Client: The target is a DUF4258 domain-containing protein from Cyanophyceae: MRVETQFLTPTEIGRELEKLTSKKMSGMQVNRILQEIKLQRKVANVWEPTILGRGLSIILPYTGKNNYSGFQVKWSTDVIGLIKYHIESDA

My starting minibinder has 69 residues: HEKFETYVFLMEIEDKKGKSVTVNFIIKIKASKGARKEAESFGKEFKDFFKKLFNDKVTLEMEKLPANQ

Predicted starting complex, target first:
């Protein structure tokens, strides 16, 4: 029933998509597709998941230099199949 | 102290040629009497969105995970 879930950066997802499709796929292209399928949006020049995207992502808090706090977003590997399906549908 | 309920969804999208994709996703919702309804509402919104996006058949099943953590 439940598949083991791994979370990847957009660049890592692009590498997995390249393995499946034999076409190069950059992290930037992955981010654009995630926006096209409404799993993320660009807010103040930063990518953040939509409410729907949070079902397929994790938001990792971190503390950086000078006590700066922020978040990074990684995506479930299930997104790989969804992106591939989207590309092939040409809708 | 806050408790969360975890819901797992299994979505399948199938085109007219029989090609399909299966997607699992997880939602954590603050425990309450309304948490299951919130999870169901999210699932319906997710299903309806992808049904509209691809114009394909979409099925969705939900399961609440046991409180094991």

What does the site look like?

Consultant: It is mostly helical. The binder's strand 2 pairs backbones with target Gly55 through Ile26, while its Val21, Val23 and Phe25 cover a patch around target Leu56, Gly81 and Leu82. Binder helix 1 lays a row of phenylalanines across the target, from Ile51 and Leu52 to His86. Target Tyr85 is ringed by binder Ile13, Asp15, Lys19, Val21, Phe54 and Asp56. All structures and binding effects here are computer predictions, not bench measurements.

Client: What does V21A do?

Consultant: It is expected to reduce affinity, so the start remains the running best. Binder Val21, on strand 2, rests against target Gly81 and Tyr85. With alanine, the binder cannot be placed with confidence. Glycine leaves a hollow on a helix surface, and alanine is probably too small to fill it.

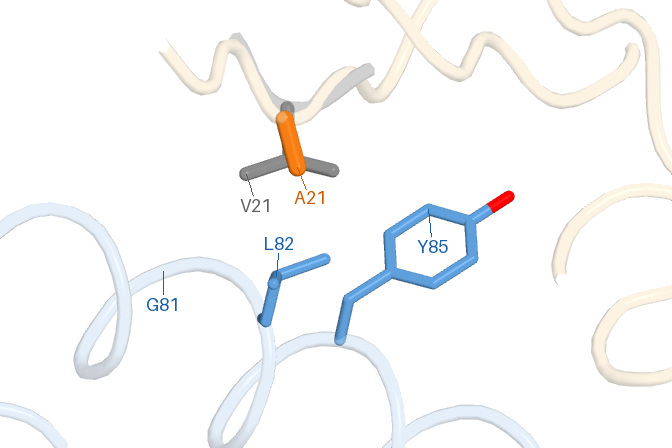
V21A beside target Gly81, Leu82 and Tyr85, with the old side chain gray, the new one orange and target residues blue. Only one of the repeated predictions is pictured each time, with dashes for its possible hydrogen bonds; the text follows the consensus of the predictions, so the two can differ.

Client: And V23M, further along that strand?

Consultant: Expected affinity falls, and valine stays. Binder Val23 nestles against target Leu56 and Leu82, whereas the methionine design has no reliable docked position. Methionine is also hydrophobic, so shape may be the issue: a short, branched side chain suits a strand and may fit where a long, flexible one cannot.

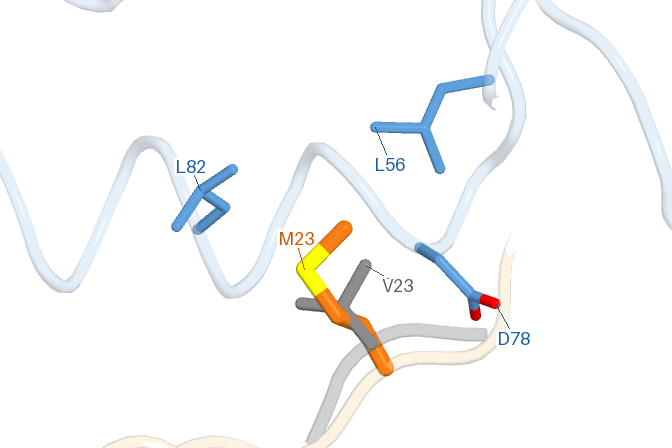
V23M with target Leu56, Asp78 and Leu82.

Client: How does K19R fare?

Consultant: Predicted affinity is about the same, so the swap is not kept. Binder Lys19, on strand 2, lies against target Tyr85 and forms a salt bridge with Glu88. Arginine, also long and positively charged, does both jobs.

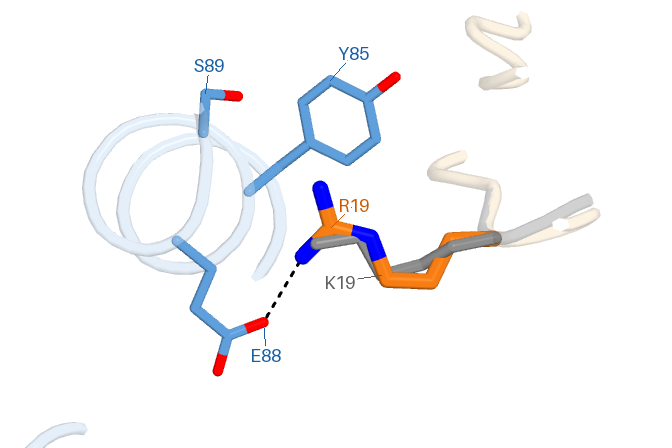
K19R near target Tyr85, Glu88 and Ser89.

Client: What about F49H in helix 1?

Consultant: This swap is expected to enhance affinity, and the design becomes the running best. Binder Phe49 leaned on target Ile37, Lys38 and Leu52. Histidine still meets Lys38 and Leu52, and it hydrogen-bonds to the backbone of Ile37. The target passes from helix into loop here, so a ring with polar atoms may satisfy an exposed backbone group that phenylalanine could only cover.

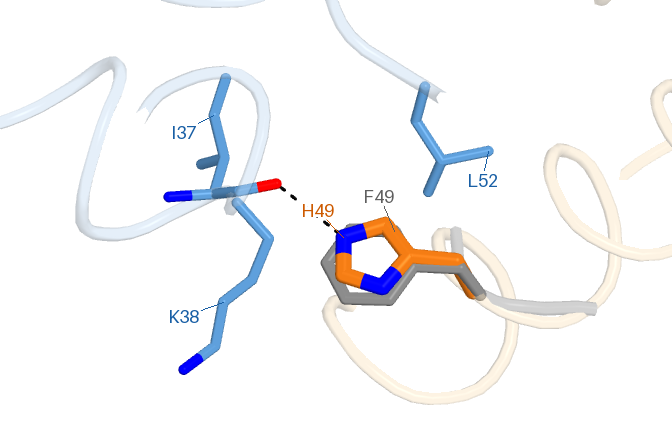
F49H with target Ile37, Lys38 and Leu52.

Client: What happens when I27N is added?

Consultant: Expected affinity rises, so Asn27 joins His49 in the running best. Binder Ile27, on strand 2, only grazed target Gly55, and asparagine has no lasting target contact. Nearby, binder Asn24 gains a hydrogen bond to target Asp78, and the backbone bond from binder Ile26 to target Gly55, seen in the start, is regained. The benefit may be indirect, through better seating of the strand.

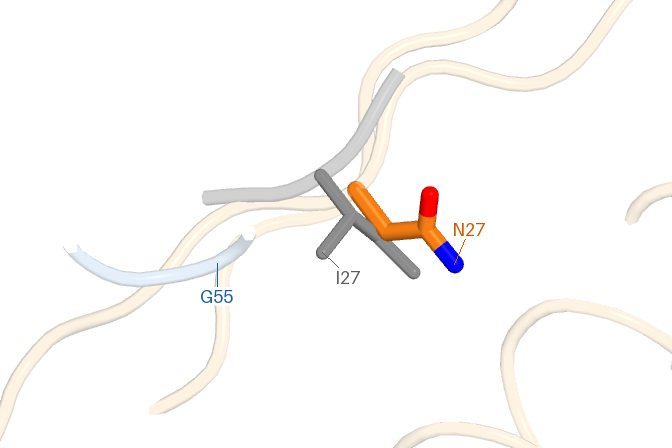
I27N beside target Gly55.

Client: Does V8T matter?

Consultant: It is expected to leave affinity essentially unchanged, and it is not carried forward. Neither valine nor the similarly shaped threonine at this strand 1 position stays in touch with the target.

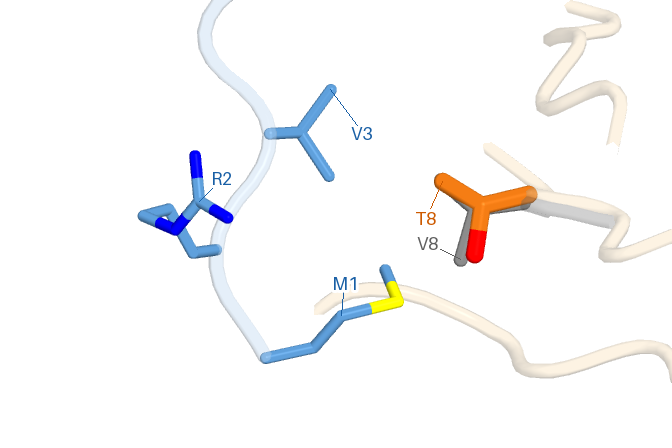
V8T with target Met1, Arg2 and Val3.

Client: What if K19E reverses a charge?

Consultant: That is expected to reduce affinity, so lysine stays. In the running best, binder Lys19 forms a salt bridge with target Glu88. Glutamate gives that up and merely brushes target Tyr85, although binder Asp15 now settles against that ring. Losing the charge pair plausibly accounts for the cost in this design.

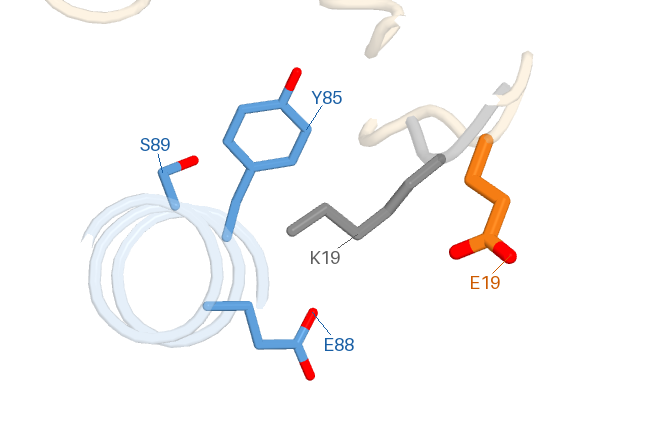
K19E near target Tyr85, Glu88 and Ser89.

Client: How about D56A?

Consultant: A reduction in affinity is expected, and the swap is dropped. Binder Asp56 reaches from a loop to hydrogen-bond with target Tyr85. A carboxylate is a good partner for a tyrosine hydroxyl, while alanine's methyl cannot make that bond and hardly reaches the residue.

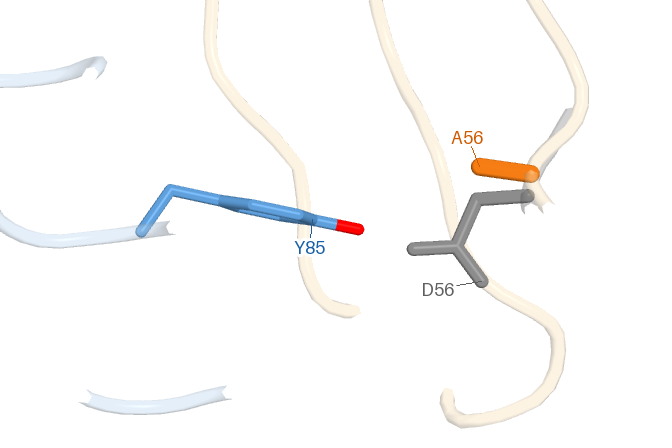
D56A beside target Tyr85.

Client: And D15N, at another aspartate?

Consultant: Modelled affinity holds level, and the running best stands. Binder Asp15, on strand 1, bonds to target Tyr85 through its backbone. Asparagine keeps the same bond, which probably explains why removing the charge matters so little.

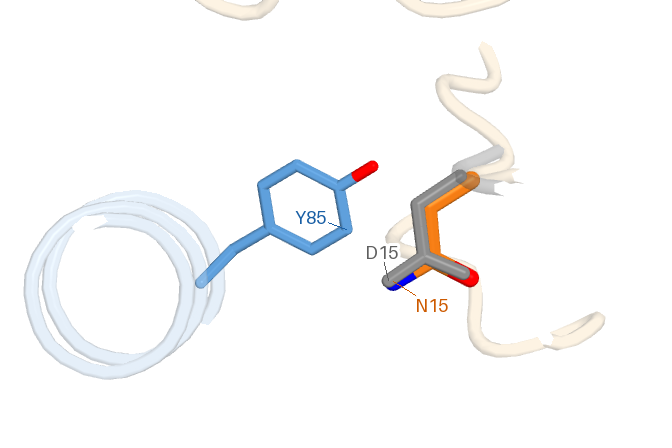
D15N beside target Tyr85.

Client: What does V21S give?

Consultant: It is expected to reduce affinity sharply, so Val21 is retained. Valine's fit against target Gly81 and Tyr85 gives way to a complex with no dependable arrangement. Serine is small, like alanine, and polar as well. Together, the two swaps suggest that this spot needs hydrophobic bulk.

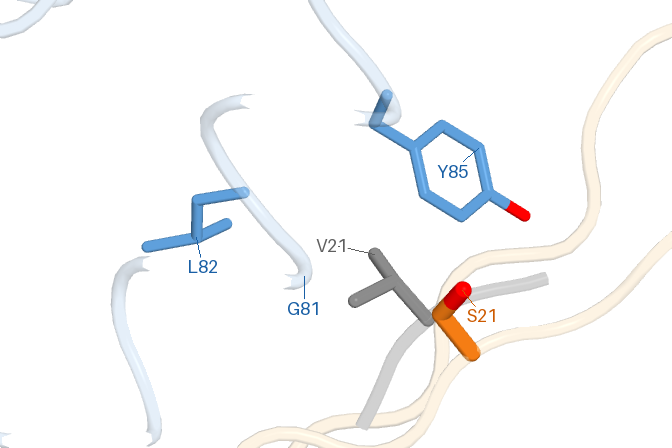
V21S with target Gly81, Leu82 and Tyr85.

Client: What about F54Q?

Consultant: A large loss of affinity is predicted, and the design is set aside. Binder Phe54, in helix 1, sits among target Leu82, Tyr85 and His86. Glutamine instead touches and hydrogen-bonds to target Ser89, and the binder shifts. Its Phe9 and Phe25 now meet target Leu52, and its Asn27 bonds to the backbone of target Ile51. However, the hydrogen bonds from binder Asp15 to target Tyr85 and from binder Asn24 to target Asp78 disappear. The aromatic ring seems to anchor the whole arrangement.

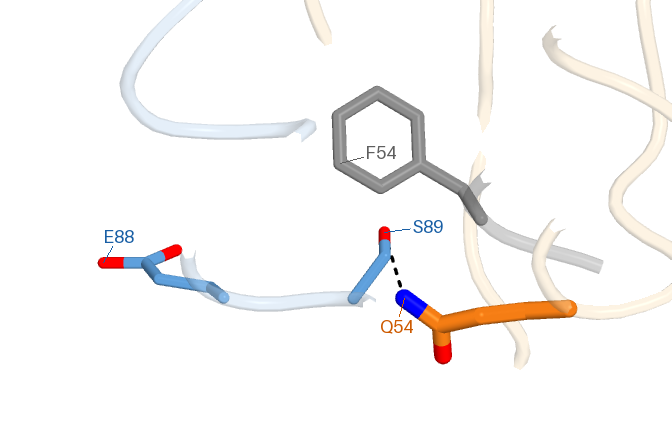
F54Q near target Glu88 and Ser89, with the old binder laid onto the new pose.

Client: And F42L, in the same helix?

Consultant: Leucine is expected to enhance affinity, and it enters the running best alongside Asn27 and His49. Binder Phe42 touched target Ile51 and Leu52. Leucine touches only Ile51, which binder Phe46 now reaches too. Meanwhile, binder Phe46 loses target Leu56, binder Phe50 loses target Leu39, and binder Asn24 drops a hydrogen bond to target Asp78. A smaller side chain may let the helix settle differently, but these contacts do not clearly explain the gain.

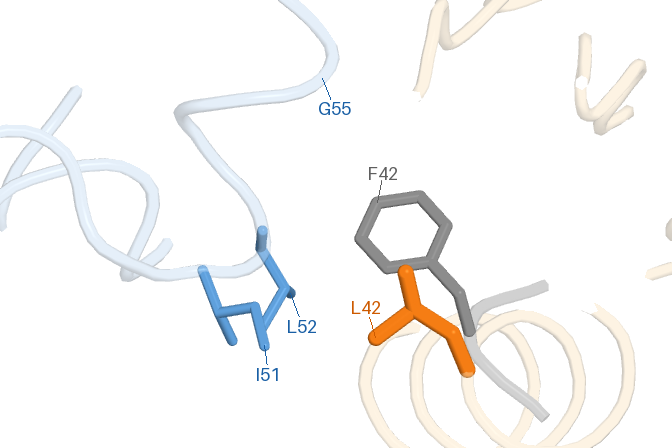
F42L with target Ile51, Leu52 and Gly55.

Client: How does F54Y compare with that design?

Consultant: Enhanced affinity is expected, making this the running best. Binder Phe54 contacted target Leu82, Tyr85 and His86. Tyrosine lies against Tyr85, His86 and Ser89 and adds a hydrogen bond to His86, while binder Phe50 picks up target Ile37. Unlike glutamine, tyrosine offers a polar group without giving up the ring, which appears to suit this partly polar end of the target helix.

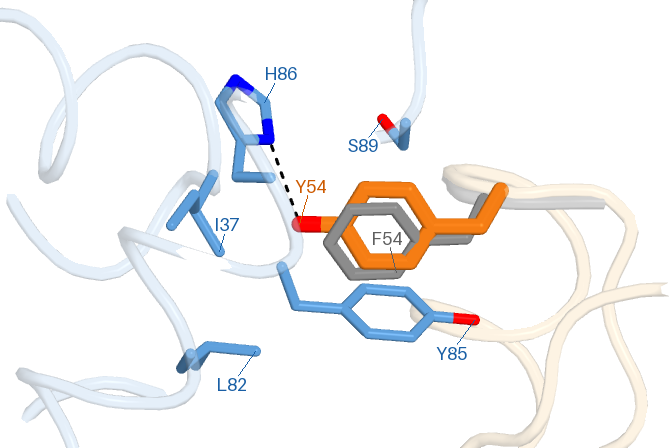
F54Y among target Ile37, Leu82, Tyr85, His86 and Ser89.

Client: What does D56G do to the design?

Consultant: It is expected to reduce affinity greatly, so Asp56 stays. Glycine loses the loop's hydrogen bond to target Tyr85 and makes no stable contact in its place. Binder Asp15 also loses its bond to that tyrosine, and binder Phe46 and Phe50 let go of target Ile51 and Leu52, respectively, though binder Asn24 regains a bond to target Asp78. Alanine also removed the carboxylate, but glycine may additionally loosen the loop.

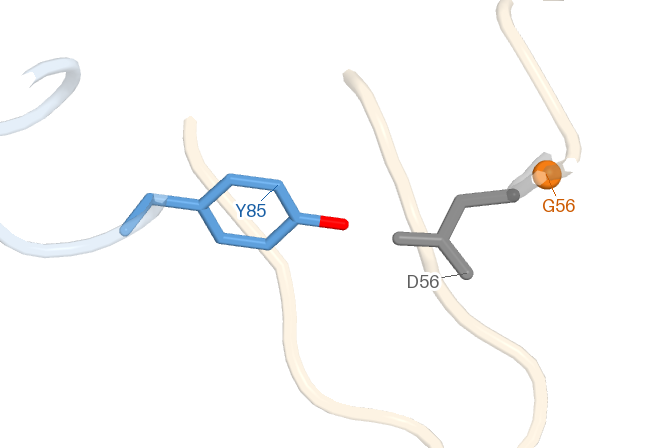
D56G beside target Tyr85.

Client: What comes of N24K?

Consultant: No real change in affinity is expected, and the swap is not adopted. Binder Asn24, on strand 2, bonds to target Asp78 through its backbone. Lysine does likewise, forming no salt bridge despite its opposite charge. Binder Phe46 and Phe50 lose touch with target Ile51 and Leu52, respectively, at no evident cost.

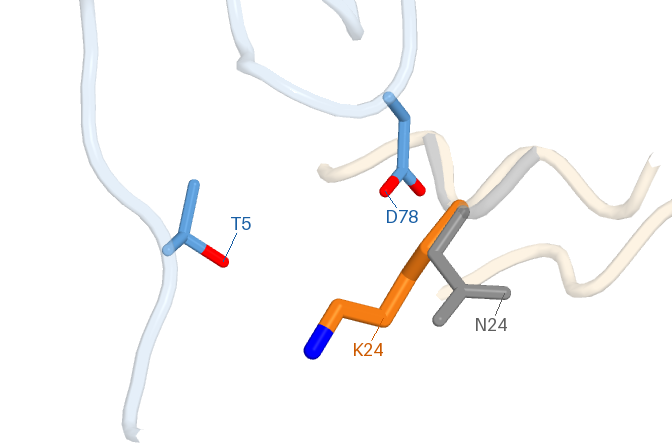
N24K with target Thr5 and Asp78.

Client: And I13L?

Consultant: Predicted affinity scarcely moves, so isoleucine remains. Either side chain at this strand 1 position presses on target Tyr85, and with leucine, binder Asp15 does too. The ring appears to accept either hydrophobic shape.

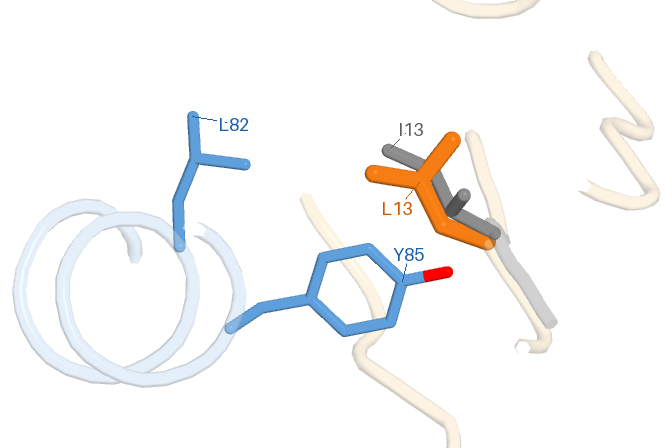
I13L near target Leu82 and Tyr85.

Client: How does K19E behave with Leu42 and Tyr54 in the binder?

Consultant: Here affinity is expected to stay about the same, and Lys19 is kept. Lysine's contact with target Tyr85 and its salt bridge to Glu88 are replaced by a negative charge close to Glu88, while binder Asp15 again settles against Tyr85. That charge pairing looks unfavorable, and the contacts do not explain why it is tolerated. The salt bridge may count for less when the rest of the interface fits better.

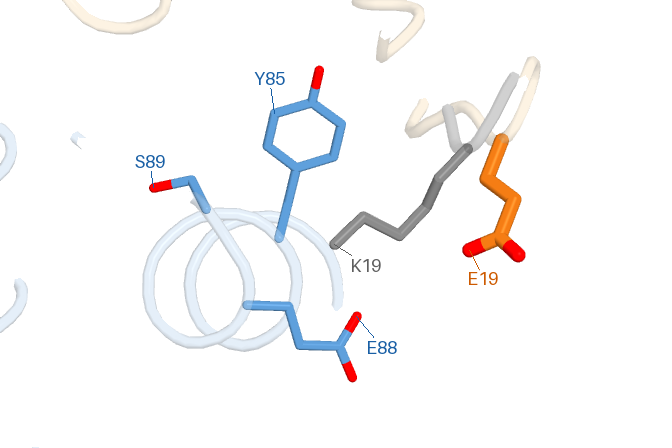
K19E in the design carrying Leu42 and Tyr54, near target Tyr85, Glu88 and Ser89.

Client: Which design ranks highest overall?

Consultant: The one with I27N+F42L+F49H+F54Y. It is expected to enhance affinity greatly over the start, and its interface is predicted with confidence.

Its sequence is: HEKFETYVFLMEIEDKKGKSVTVNFINKIKASKGARKEAESLGKEFKDHFKKLYNDKVTLEMEKLPANQ

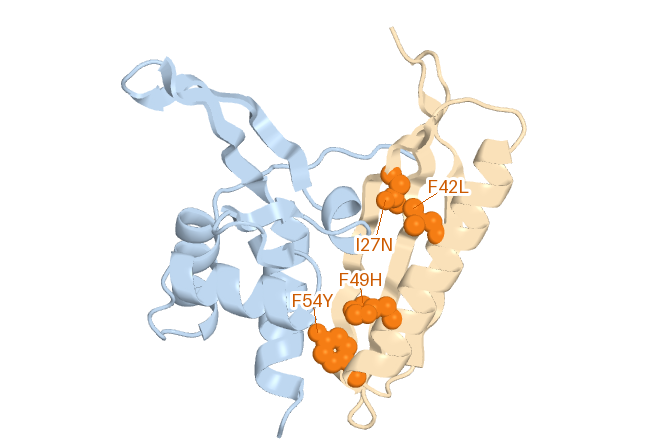
The whole final complex, with the target pale blue, the binder pale orange and the side chains of I27N+F42L+F49H+F54Y as orange spheres.

Client: So what does this target want from a binder?

Consultant: The predictions favor a strand that bonds through its backbone to target Gly55 and Asp78, with compact, branched hydrophobic residues at binder positions 21 and 23 and Phe25 beside them. Asparagine is preferred to isoleucine at position 27, apparently for indirect reasons.

On the binder's helix, they favor hydrophobic cover for target Ile37, Ile51, Leu52 and Leu82, supplied by Leu42, Phe46, Phe50 and Leu53. Rings that can also hydrogen-bond do best at binder positions 49 and 54: histidine and tyrosine, respectively.

Around target Tyr85, they favor an aliphatic side chain at binder position 13, a backbone bond from position 15 and aspartate at 56. A positive residue at binder position 19 complements target Glu88, though its value depends on the rest of the design. Binder positions 8, 15 and 24 tolerate the swaps tried. The changes to avoid in the binder are a small or polar residue at 21, methionine at 23, losing the ring at 54, and trimming Asp56 to alanine or glycine.